The target is a YunG family protein from Actinomycetes. Its binding site is mostly helical and draws on three parts of the chain: the N-terminal stretch from E3 to L13, the short run E50, Y51 and L52, and the C-terminal stretch from L113 to E124.

Target sequence: MAEGSGEVSRQRLFAALRSRWSAATSVDPAWSSGNPALGQCAVTALVIQEYLGGDLIRAKVGTVSHYWNRLPDGDIDLTREQFSRFVPTDVSVQQRERLLNNSETRSRYERLLSQVTAEFELRENIV

The binder is a 63-residue minibinder in which a loop joins helix 1 to helix 2.

Starting binder sequence: NMSRAELLQRKAELQAELADLKRQKREVKAQGRSNNPDPEIVRLRVAIFKVNAKIENAEAKLA

Predicted structure:
Amino acid sequence: MAEGSGEVSRQRLFAALRSRWSAATSVDPAWSSGNPALGQCAVTALVIQEYLGGDLIRAKVGTVSHYWNRLPDGDIDLTREQFSRFVPTDVSVQQRERLLNNSETRSRYERLLSQVTAEFELRENIV
Amino acid sequence: NMSRAELLQRKAELQAELADLKRQKREVKAQGRSNNPDPEIVRLRVAIFKVNAKIENAEAKLA
């Protein structure tokens, strides 16, 4: 079992992630604000893993590789909304190191993590 | 297995460490160095989040 609820903290994390999805953090050059989750799945899963732990899960959804998180209390998939039909195949645990060995992925991940942590700090210091 | 009181103390320690580090990094930045995100600042921000989540869980158990 994970750390129990932590539901308010998780919802703040998810909101911060959604607010920071941009062309600079997406692998897909077709990214737009109209489909903000597009191309964000690997970096989003990496950020969630940094904050919450757990495994990275990889699958094929249609022709693309899709990534999300598996925690003891369930799966988290913030970027699933980019798919109109979600039928994953070839599901496996993804090694964090393999994703981060790609320098482009690492760069986008570091950018997203930094922006998310900065947003959290501002919200925590409103007093 | 930390108590709520222990978690609050840990949070205060991390916040103090972060404040000190940010002060140090402002001095380096003022010397015309890079504005790149500092990995140590990022690490501390994540650590504070984790402590906050544990505090939330401890408070929920008391309800």
């Amino acid at each position: 079992m994970a750390e129990g609820s932590g539901e308010v903290s998780r919802q703040r994390l998810f909101a911060a992630l959604r607010s920071r999805w941009s062309a600079a953090t997406s692998v897909d050059p077709a990214w737009s604000s109209g489909n903000p989750a597009l191309g964000q799945c690997a970096v989003t899963a990496l950020v969630i893993q940094e904050y919450l732990g757990g495994d990275l899960i990889r699958a094929k959804v249609g022709t693309v590789s899709h990534y999300w998180n598996r925690l003891p209390d369930g799966d988290i998939d913030l970027t699933r909304e980019q798919f109109s039909r979600f039928v994953p195949t070839d599901v496996s645990v993804q090694q964090r190191e393999r994703l981060l060995n790609n320098s482009e992925t690492r760069s986008r991940y570091e950018r997203l993590l930094s922006q998310v942590t900065a947003e959290f700090e501002l919200r925590e210091n409103i007093v | 297995n930390m108590s709520r009181a222990e978690l609050l103390q840990r949070k205060a320690e991390l916040q103090a460490e972060l404040a000190d580090l940010k002060r140090q990094k402002r001095e380096v930045k003022a010397q015309g160095r890079s504005n790149n995100p500092d990995p140590e600042i990022v690490r501390l921000r994540v650590a504070i989040f984790k402590v906050n989540a544990k505090i939330e869980n401890a408070e929920a158990k008391l309800a």

All structures and binding outcomes here come from computer models, not from measurements. Each mutant is built on the best design so far, called the current lead, and compared with it. Every swap is in the binder.

## Mutant 1: position 57

Binder N57, in helix 2, rests against target S5 and hydrogen bonds to the backbone of G6. What does N to E at position 57 do?

Prediction: The swap is predicted to be neutral, and the starting design remains the lead. Glutamate keeps the S5 contact but drops the hydrogen bond, while binder K11 gains a salt bridge to target E124. The lost bond may matter little, or the gain may offset it.

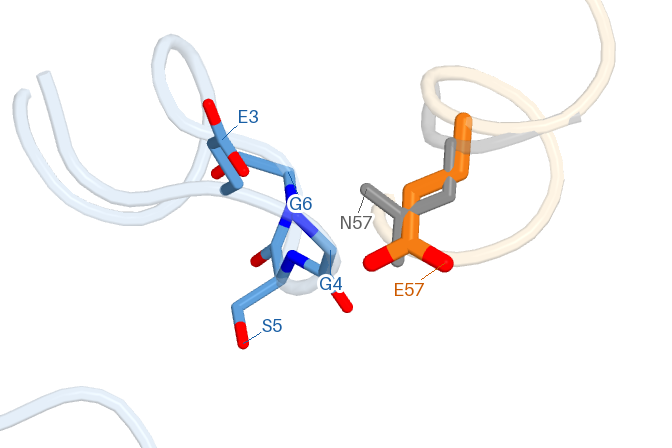
N to E at position 57 near target G4, S5 and G6, with the old side chain gray, the new one orange and target residues blue. Here and below, any dashes link polar atoms that lie close in one sampled model; the discussion ignores those that don't recur across predictions.

## Mutant 2: position 46

Binder V46, in helix 2, packs against target E50 and Y51. How does N to replace it fare, in the swap V to N at position 46?

Prediction: This is predicted to diminish binding, so it is not kept. The model cannot place the mutant reliably. A polar amide is probably a poor substitute for a hydrocarbon side chain beside the ring of target Y51.

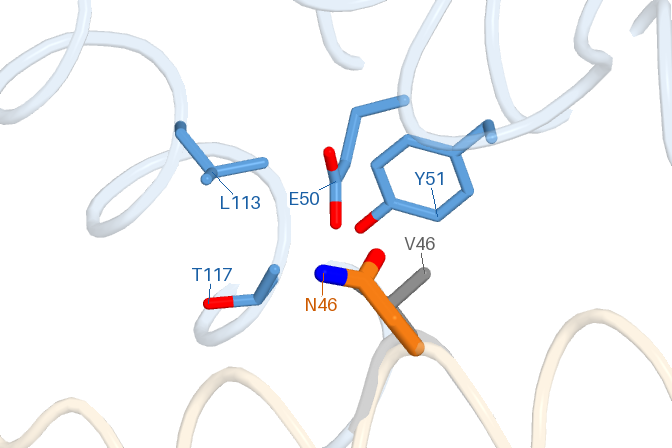
V to N at position 46, overlaid on the lead's pose near target E50 and Y51.

## Mutant 3: position 22

In helix 1, binder K22 forms a salt bridge with target E121. What follows from reversing its charge, K to D at position 22?

Prediction: The reversal is predicted to be tolerated, without displacing the lead. Aspartate makes no lasting target contact. The bridge seems dispensable, perhaps because binder R45 also pairs with target E121.

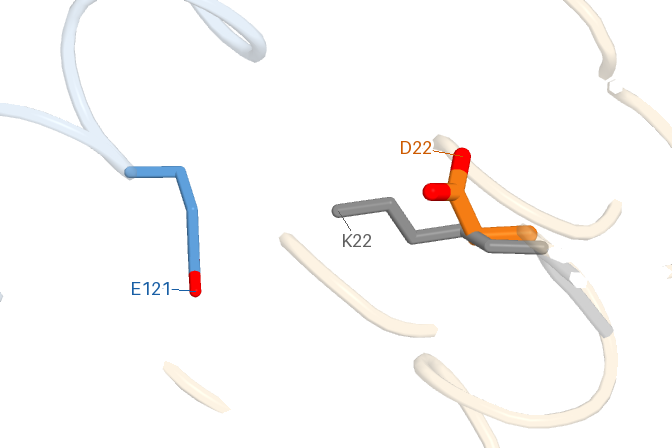
K to D at position 22, shown with target E121.

## Mutant 4: position 11

Binder K11, in helix 1, has no stable contact with the target. Does K to R at position 11 make a difference?

Prediction: Predicted binding is essentially unchanged, and the lead stands. Arginine finds no regular partner either, so the swap likely just exchanges one positive charge for another outside the interface.

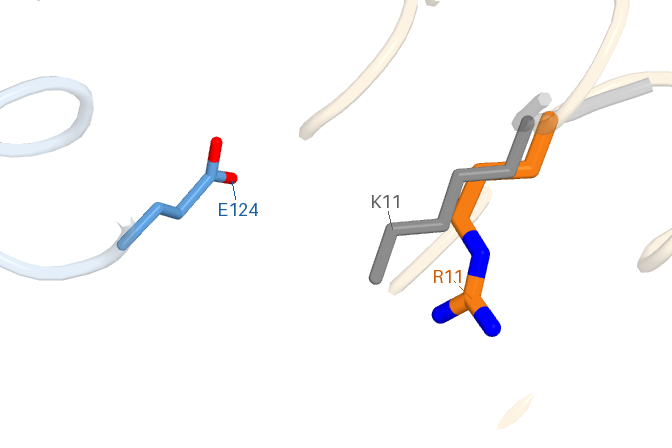
K to R at position 11, shown with target E124.

## Mutant 5: position 22

The lead still has binder K22 paired with target E121. What about a small, nonpolar residue, K to V at position 22?

Prediction: Valine is predicted to be neutral and is not adopted. Its pose is uncertain, so no contacts can be read from it. With that caveat, the result agrees with the aspartate mutant: this position appears not to need a positive charge.

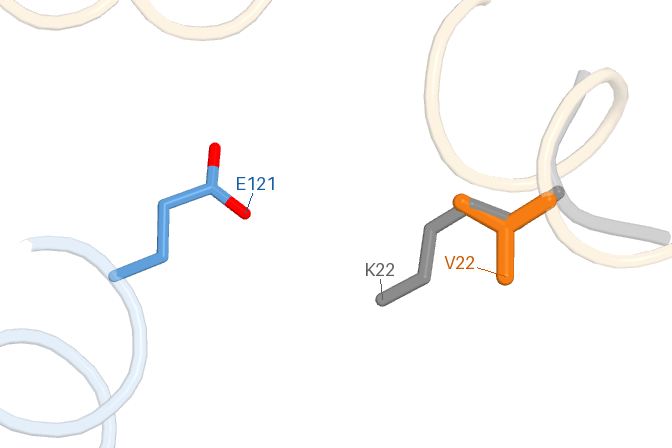
K to V at position 22, shown with target E121.

## Mutant 6: position 42

Binder V42, early in helix 2, lies against target L113 and S114. What happens with one more carbon, V to I at position 42?

Prediction: The swap is predicted to boost binding strongly, and this mutant becomes the current lead. Isoleucine touches the same two residues, plausibly filling the space beside target L113 more snugly. Binder R45 gains a hydrogen bond to target T117, and binder K29 replaces K22 in bridging to target E121.

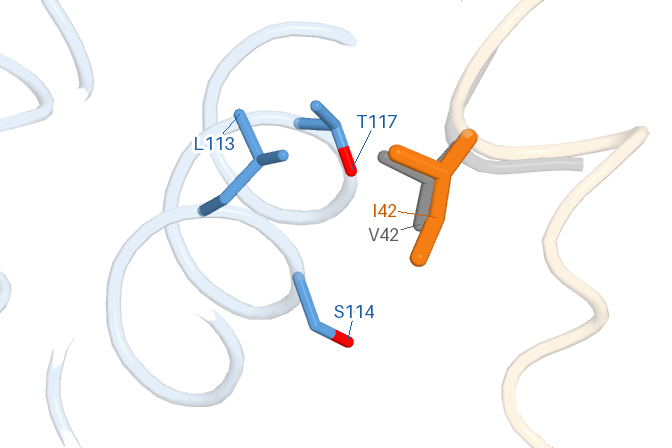
V to I at position 42, beside target L113, S114 and T117.

## Mutant 7: position 36

Binder N36 sits in the loop and makes no consistent target contact. What is the effect of N to P at position 36?

Prediction: Proline is predicted to be deleterious and is set aside. It also stays clear of the target, but the binder shifts, and the salt bridge to target E121 passes from binder K29 back to K22. Proline restricts the backbone, so it may act indirectly by reshaping the loop.

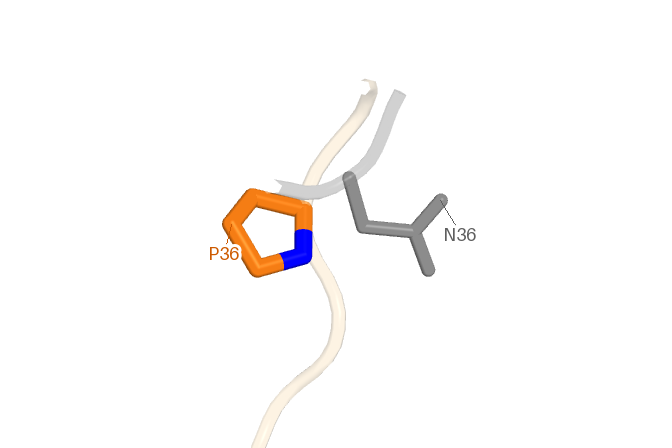
N to P at position 36, with no target residue near enough to draw.

## Mutant 8: position 37

Next along the loop, binder P37 packs against target S114. How does P to S at position 37 turn out?

Prediction: Serine is predicted to be advantageous, and the current lead now carries it along with I42. It only grazes target S114, and binder R45 loses its hydrogen bond to target T117, but binder N36 now reaches target A118. A more flexible loop may settle better against this helix.

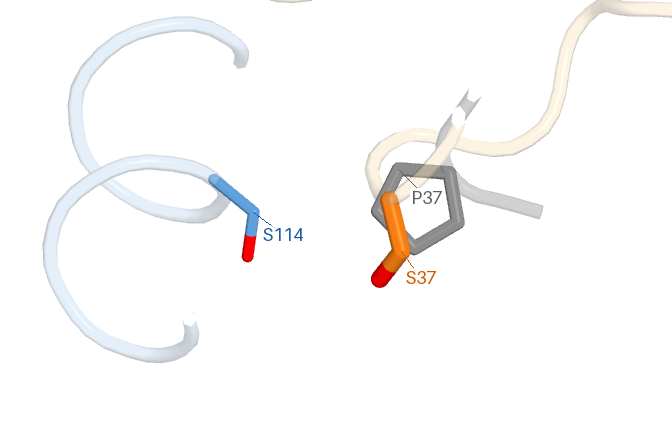
P to S at position 37, beside target S114.

## Mutant 9: position 36

With serine as its neighbor, binder N36 now lies against target A118. What does N to P at position 36 do in this setting?

Prediction: It is predicted to be severely damaging, and N36 stays. Proline gives up target A118 and merely brushes S114. Backbone restriction may again be responsible, this time with a direct contact lost as well.

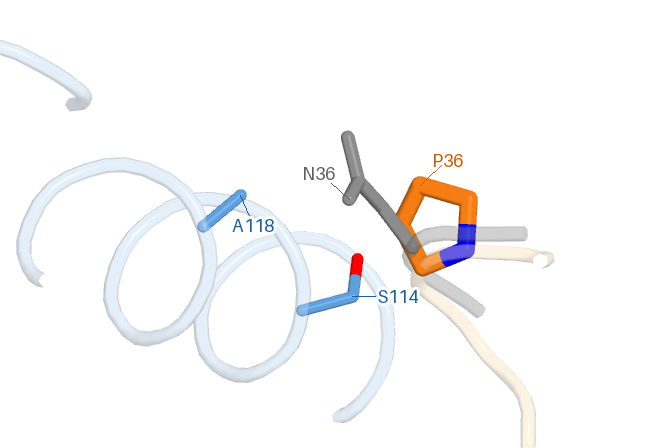
N to P at position 36, near target S114 and A118.

## Mutant 10: positions 48 and 49

In helix 2, binder I48 hardly reaches target E124, while binder F49 nestles among target S9, L13, Y51, L52 and F120. What comes of I to H at position 48 together with F to Y at position 49?

Prediction: The pair is predicted to be tolerated, with no clear gain, so neither swap is kept. Tyrosine retains the ring's contacts and adds a hydrogen bond to the backbone of target S9. Histidine packs against target E124, while binder K29 loses its bridge to target E121. The pocket seems to accept either ring, though the two swaps could mask each other.

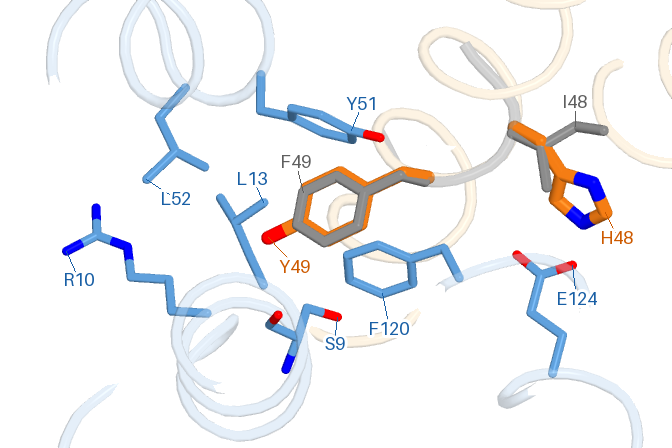
I to H at position 48 and F to Y at position 49, with target S9, L13, Y51, L52, F120 and E124.

## Mutant 11: position 56

Binder E56, late in helix 2, touches target G6 and V8 and hydrogen bonds to the backbone of E7, V8 and S9, as well as the S9 side chain. What does E to F at position 56 bring?

Prediction: A steep drop in binding is predicted, and the lead keeps E56. Phenylalanine only skims target S5 and S9, and binder F49 loses touch with target L13 and L52. Glutamate probably caps the exposed backbone NH groups at the start of the target helix, which a phenyl ring cannot do.

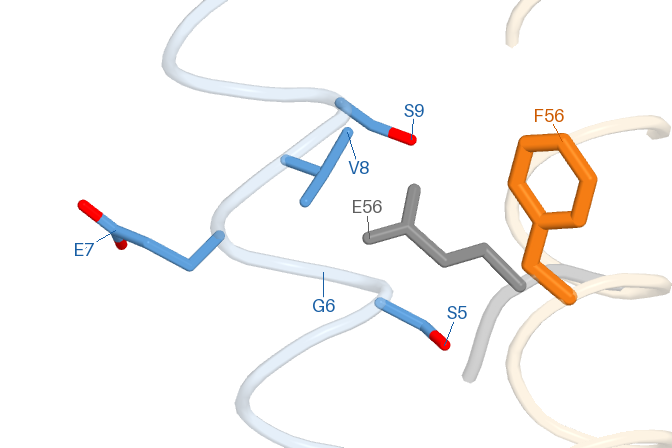
E to F at position 56, beside target S5 through S9.

## Mutant 12: positions 45 and 46

In helix 2, binder R45 lies along target T117, A118 and E121, forming a salt bridge with E121, and binder V46 touches target E50 and Y51. What results from R to Y at position 45 plus V to I at position 46?

Prediction: Together they are predicted to be beneficial, and both enter the current lead. Tyrosine packs against target T117, F120 and E121 and hydrogen bonds to E124, while isoleucine keeps valine's partners. The loop also gains hydrogen bonds, from binder N36 to target S114 and E121 and from binder S37 to target S114. Broader packing and a better anchored loop may outweigh the lost salt bridges from binder R45 and K25, but neither swap can be credited alone.

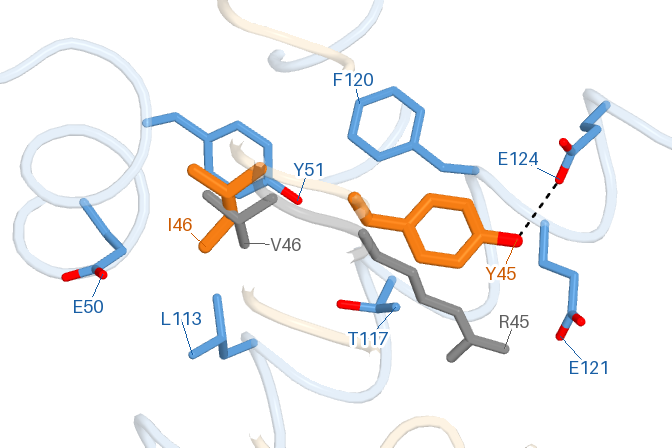
R to Y at position 45 and V to I at position 46, with target E50, Y51, T117, F120, E121 and E124.

## Mutant 13: position 49

Binder F49 still occupies the pocket formed by target S9, L13, Y51, L52 and F120. How does the flexible side chain of F to M at position 49 compare?

Prediction: Methionine is predicted to diminish binding and is dropped. It keeps target S9 and Y51 but misses L13, L52 and F120. A slender chain apparently cannot cover the pocket as a flat ring does.

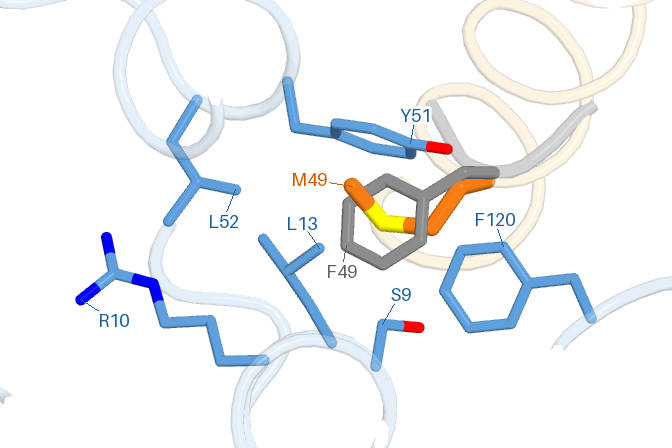
F to M at position 49, among target S9, L13, Y51, L52 and F120.

## Mutant 14: positions 45 and 56

Binder Y45 rests on target T117, F120 and E121 and bonds to E124, while binder E56 bonds to target E7, V8 and S9. What happens with Y to W at position 45 and E to S at position 56?

Prediction: The combination is predicted to be deleterious, leaving the lead unchanged. Tryptophan keeps the packing and hydrogen bonds to target E121, which binder N36 no longer does. Serine makes only glancing contact with target S5 and S9. Losing the helix cap is a likely cause, as with phenylalanine at 56, but tryptophan's share is unknown.

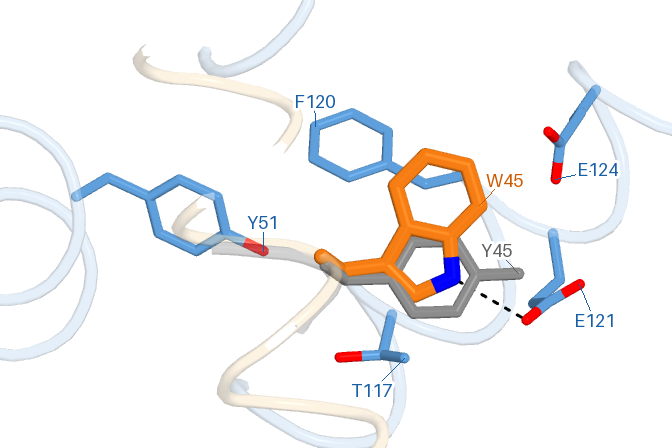
Y to W at position 45, with target T117, F120, E121 and E124.

## Mutant 15: position 50

Binder K50, in helix 2, leans on target Y51. What is the effect of K to W at position 50?

Prediction: Tryptophan is predicted to be highly damaging and is not retained. It reaches target S9 and L52 and bonds to the Y51 backbone, but the binder moves, and its N36 loses hold of target S114, A118 and E121. The bulky ring seems to win local contacts at the expense of the overall fit.

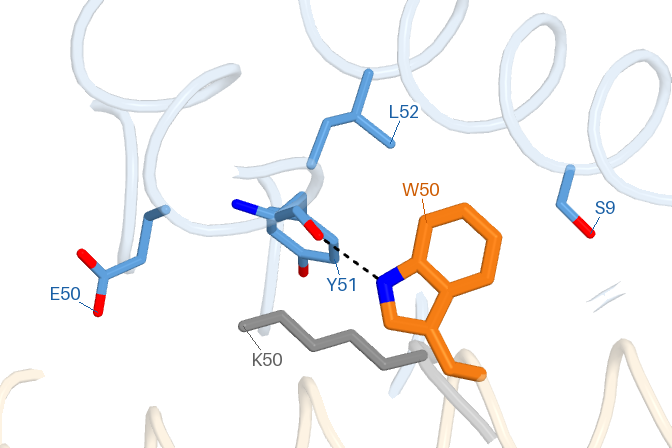
K to W at position 50, near target S9, E50, Y51 and L52.

## Mutant 16: position 49

The ring of binder F49 contacts target S9, L13, Y51, L52 and F120. What does F to D at position 49 do?

Prediction: Aspartate is predicted to diminish binding sharply, so F49 remains. No dependable pose emerges. A short, charged side chain would leave this largely nonpolar pocket unfilled and be costly to bury.

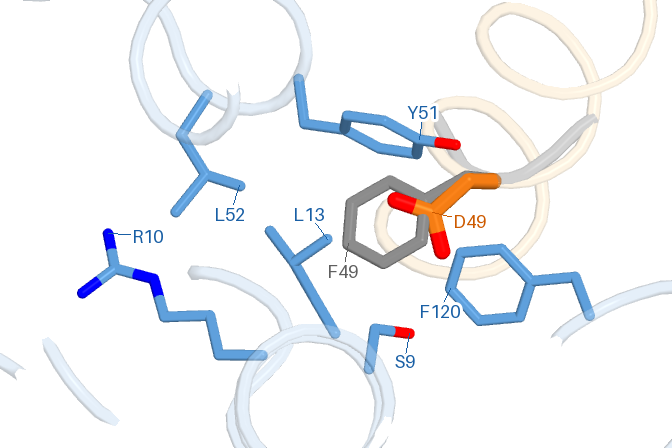
F to D at position 49, overlaid on the lead's pose among target L13, Y51, L52 and F120.

## Mutant 17: positions 29 and 49

Binder K29, in helix 1, forms a salt bridge with target E121, and binder F49 sits in the pocket by target Y51 and F120. How do K to I at position 29 and F to L at position 49 fare together?

Prediction: They are predicted to be strongly deleterious, and neither is carried forward. The model finds no trustworthy placement. Leucine may underfill the pocket, as methionine seems to, but removing the lysine's charge could also contribute.

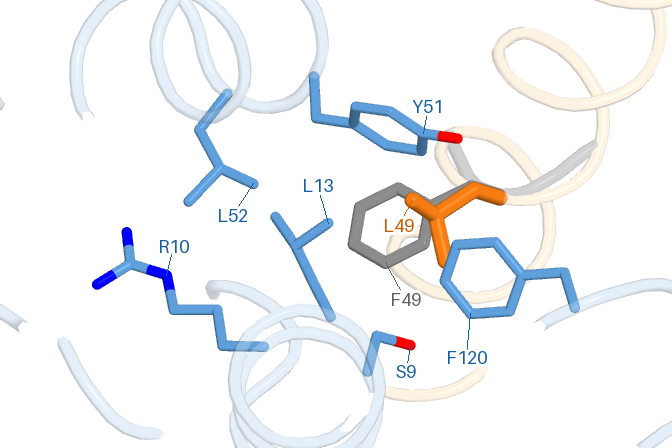
F to L at position 49, overlaid on the lead's pose among target L13, Y51, L52 and F120.

## Mutant 18: position 45

Binder Y45 spans target T117, F120 and E121, with a hydrogen bond to E124. What follows from Y to L at position 45?

Prediction: Leucine is predicted to be very damaging, so the lead keeps Y45. It still touches target T117 and E121 but loses F120 and the E124 bond, and binder N36 stops bonding to target E121. This position probably needs reach and a hydrogen bond donor, which arginine, tyrosine and tryptophan all have.

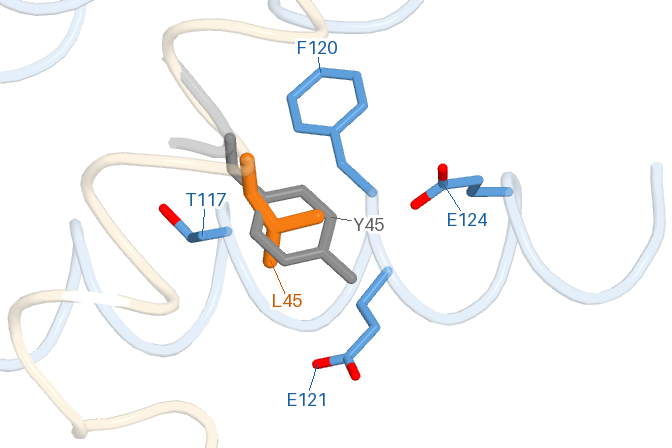
Y to L at position 45, with target T117, F120, E121 and E124.

## What this target wants

The best design is mutant 12, which combines S37, I42, Y45 and I46. It has a confidently modeled interface and is predicted to bind far better than the starting design.

Final binder sequence: NMSRAELLQRKAELQAELADLKRQKREVKAQGRSNNSDPEIIRLYIAIFKVNAKIENAEAKLA

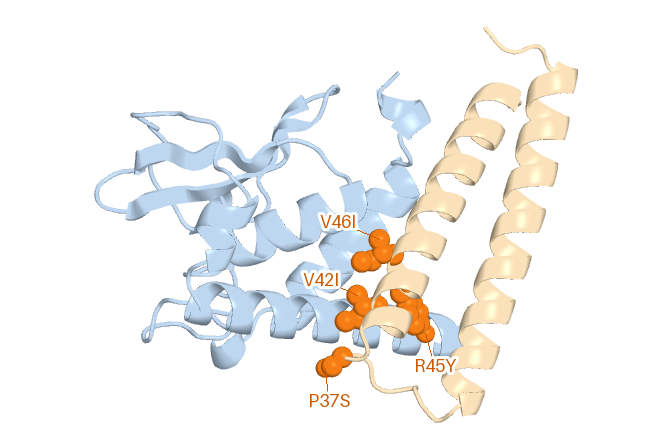
The final complex, with the target pale blue, the binder pale orange and the changed side chains as orange spheres.

The predictions favor an interface carried by binder helix 2. Position 49 wants an aromatic ring in the pocket of target L13, Y51, L52 and F120. Position 56 wants glutamate to accept hydrogen bonds from target E7, V8 and S9. Isoleucine suits position 42, against target L113, and valine or isoleucine suits 46, against target Y51. At 45, the models favor a long side chain with a polar tip, such as tyrosine reaching target F120 and E124.

In the binder's loop, the predictions favor N36 and S37 facing the target helix around S114. Binder positions 11, 22 and 57 appear forgiving of the swaps tried. The models argue against proline in place of N36 or S37, leucine at 45, asparagine at 46, nonaromatic residues at 49, tryptophan at 50, and giving up the glutamate at 56.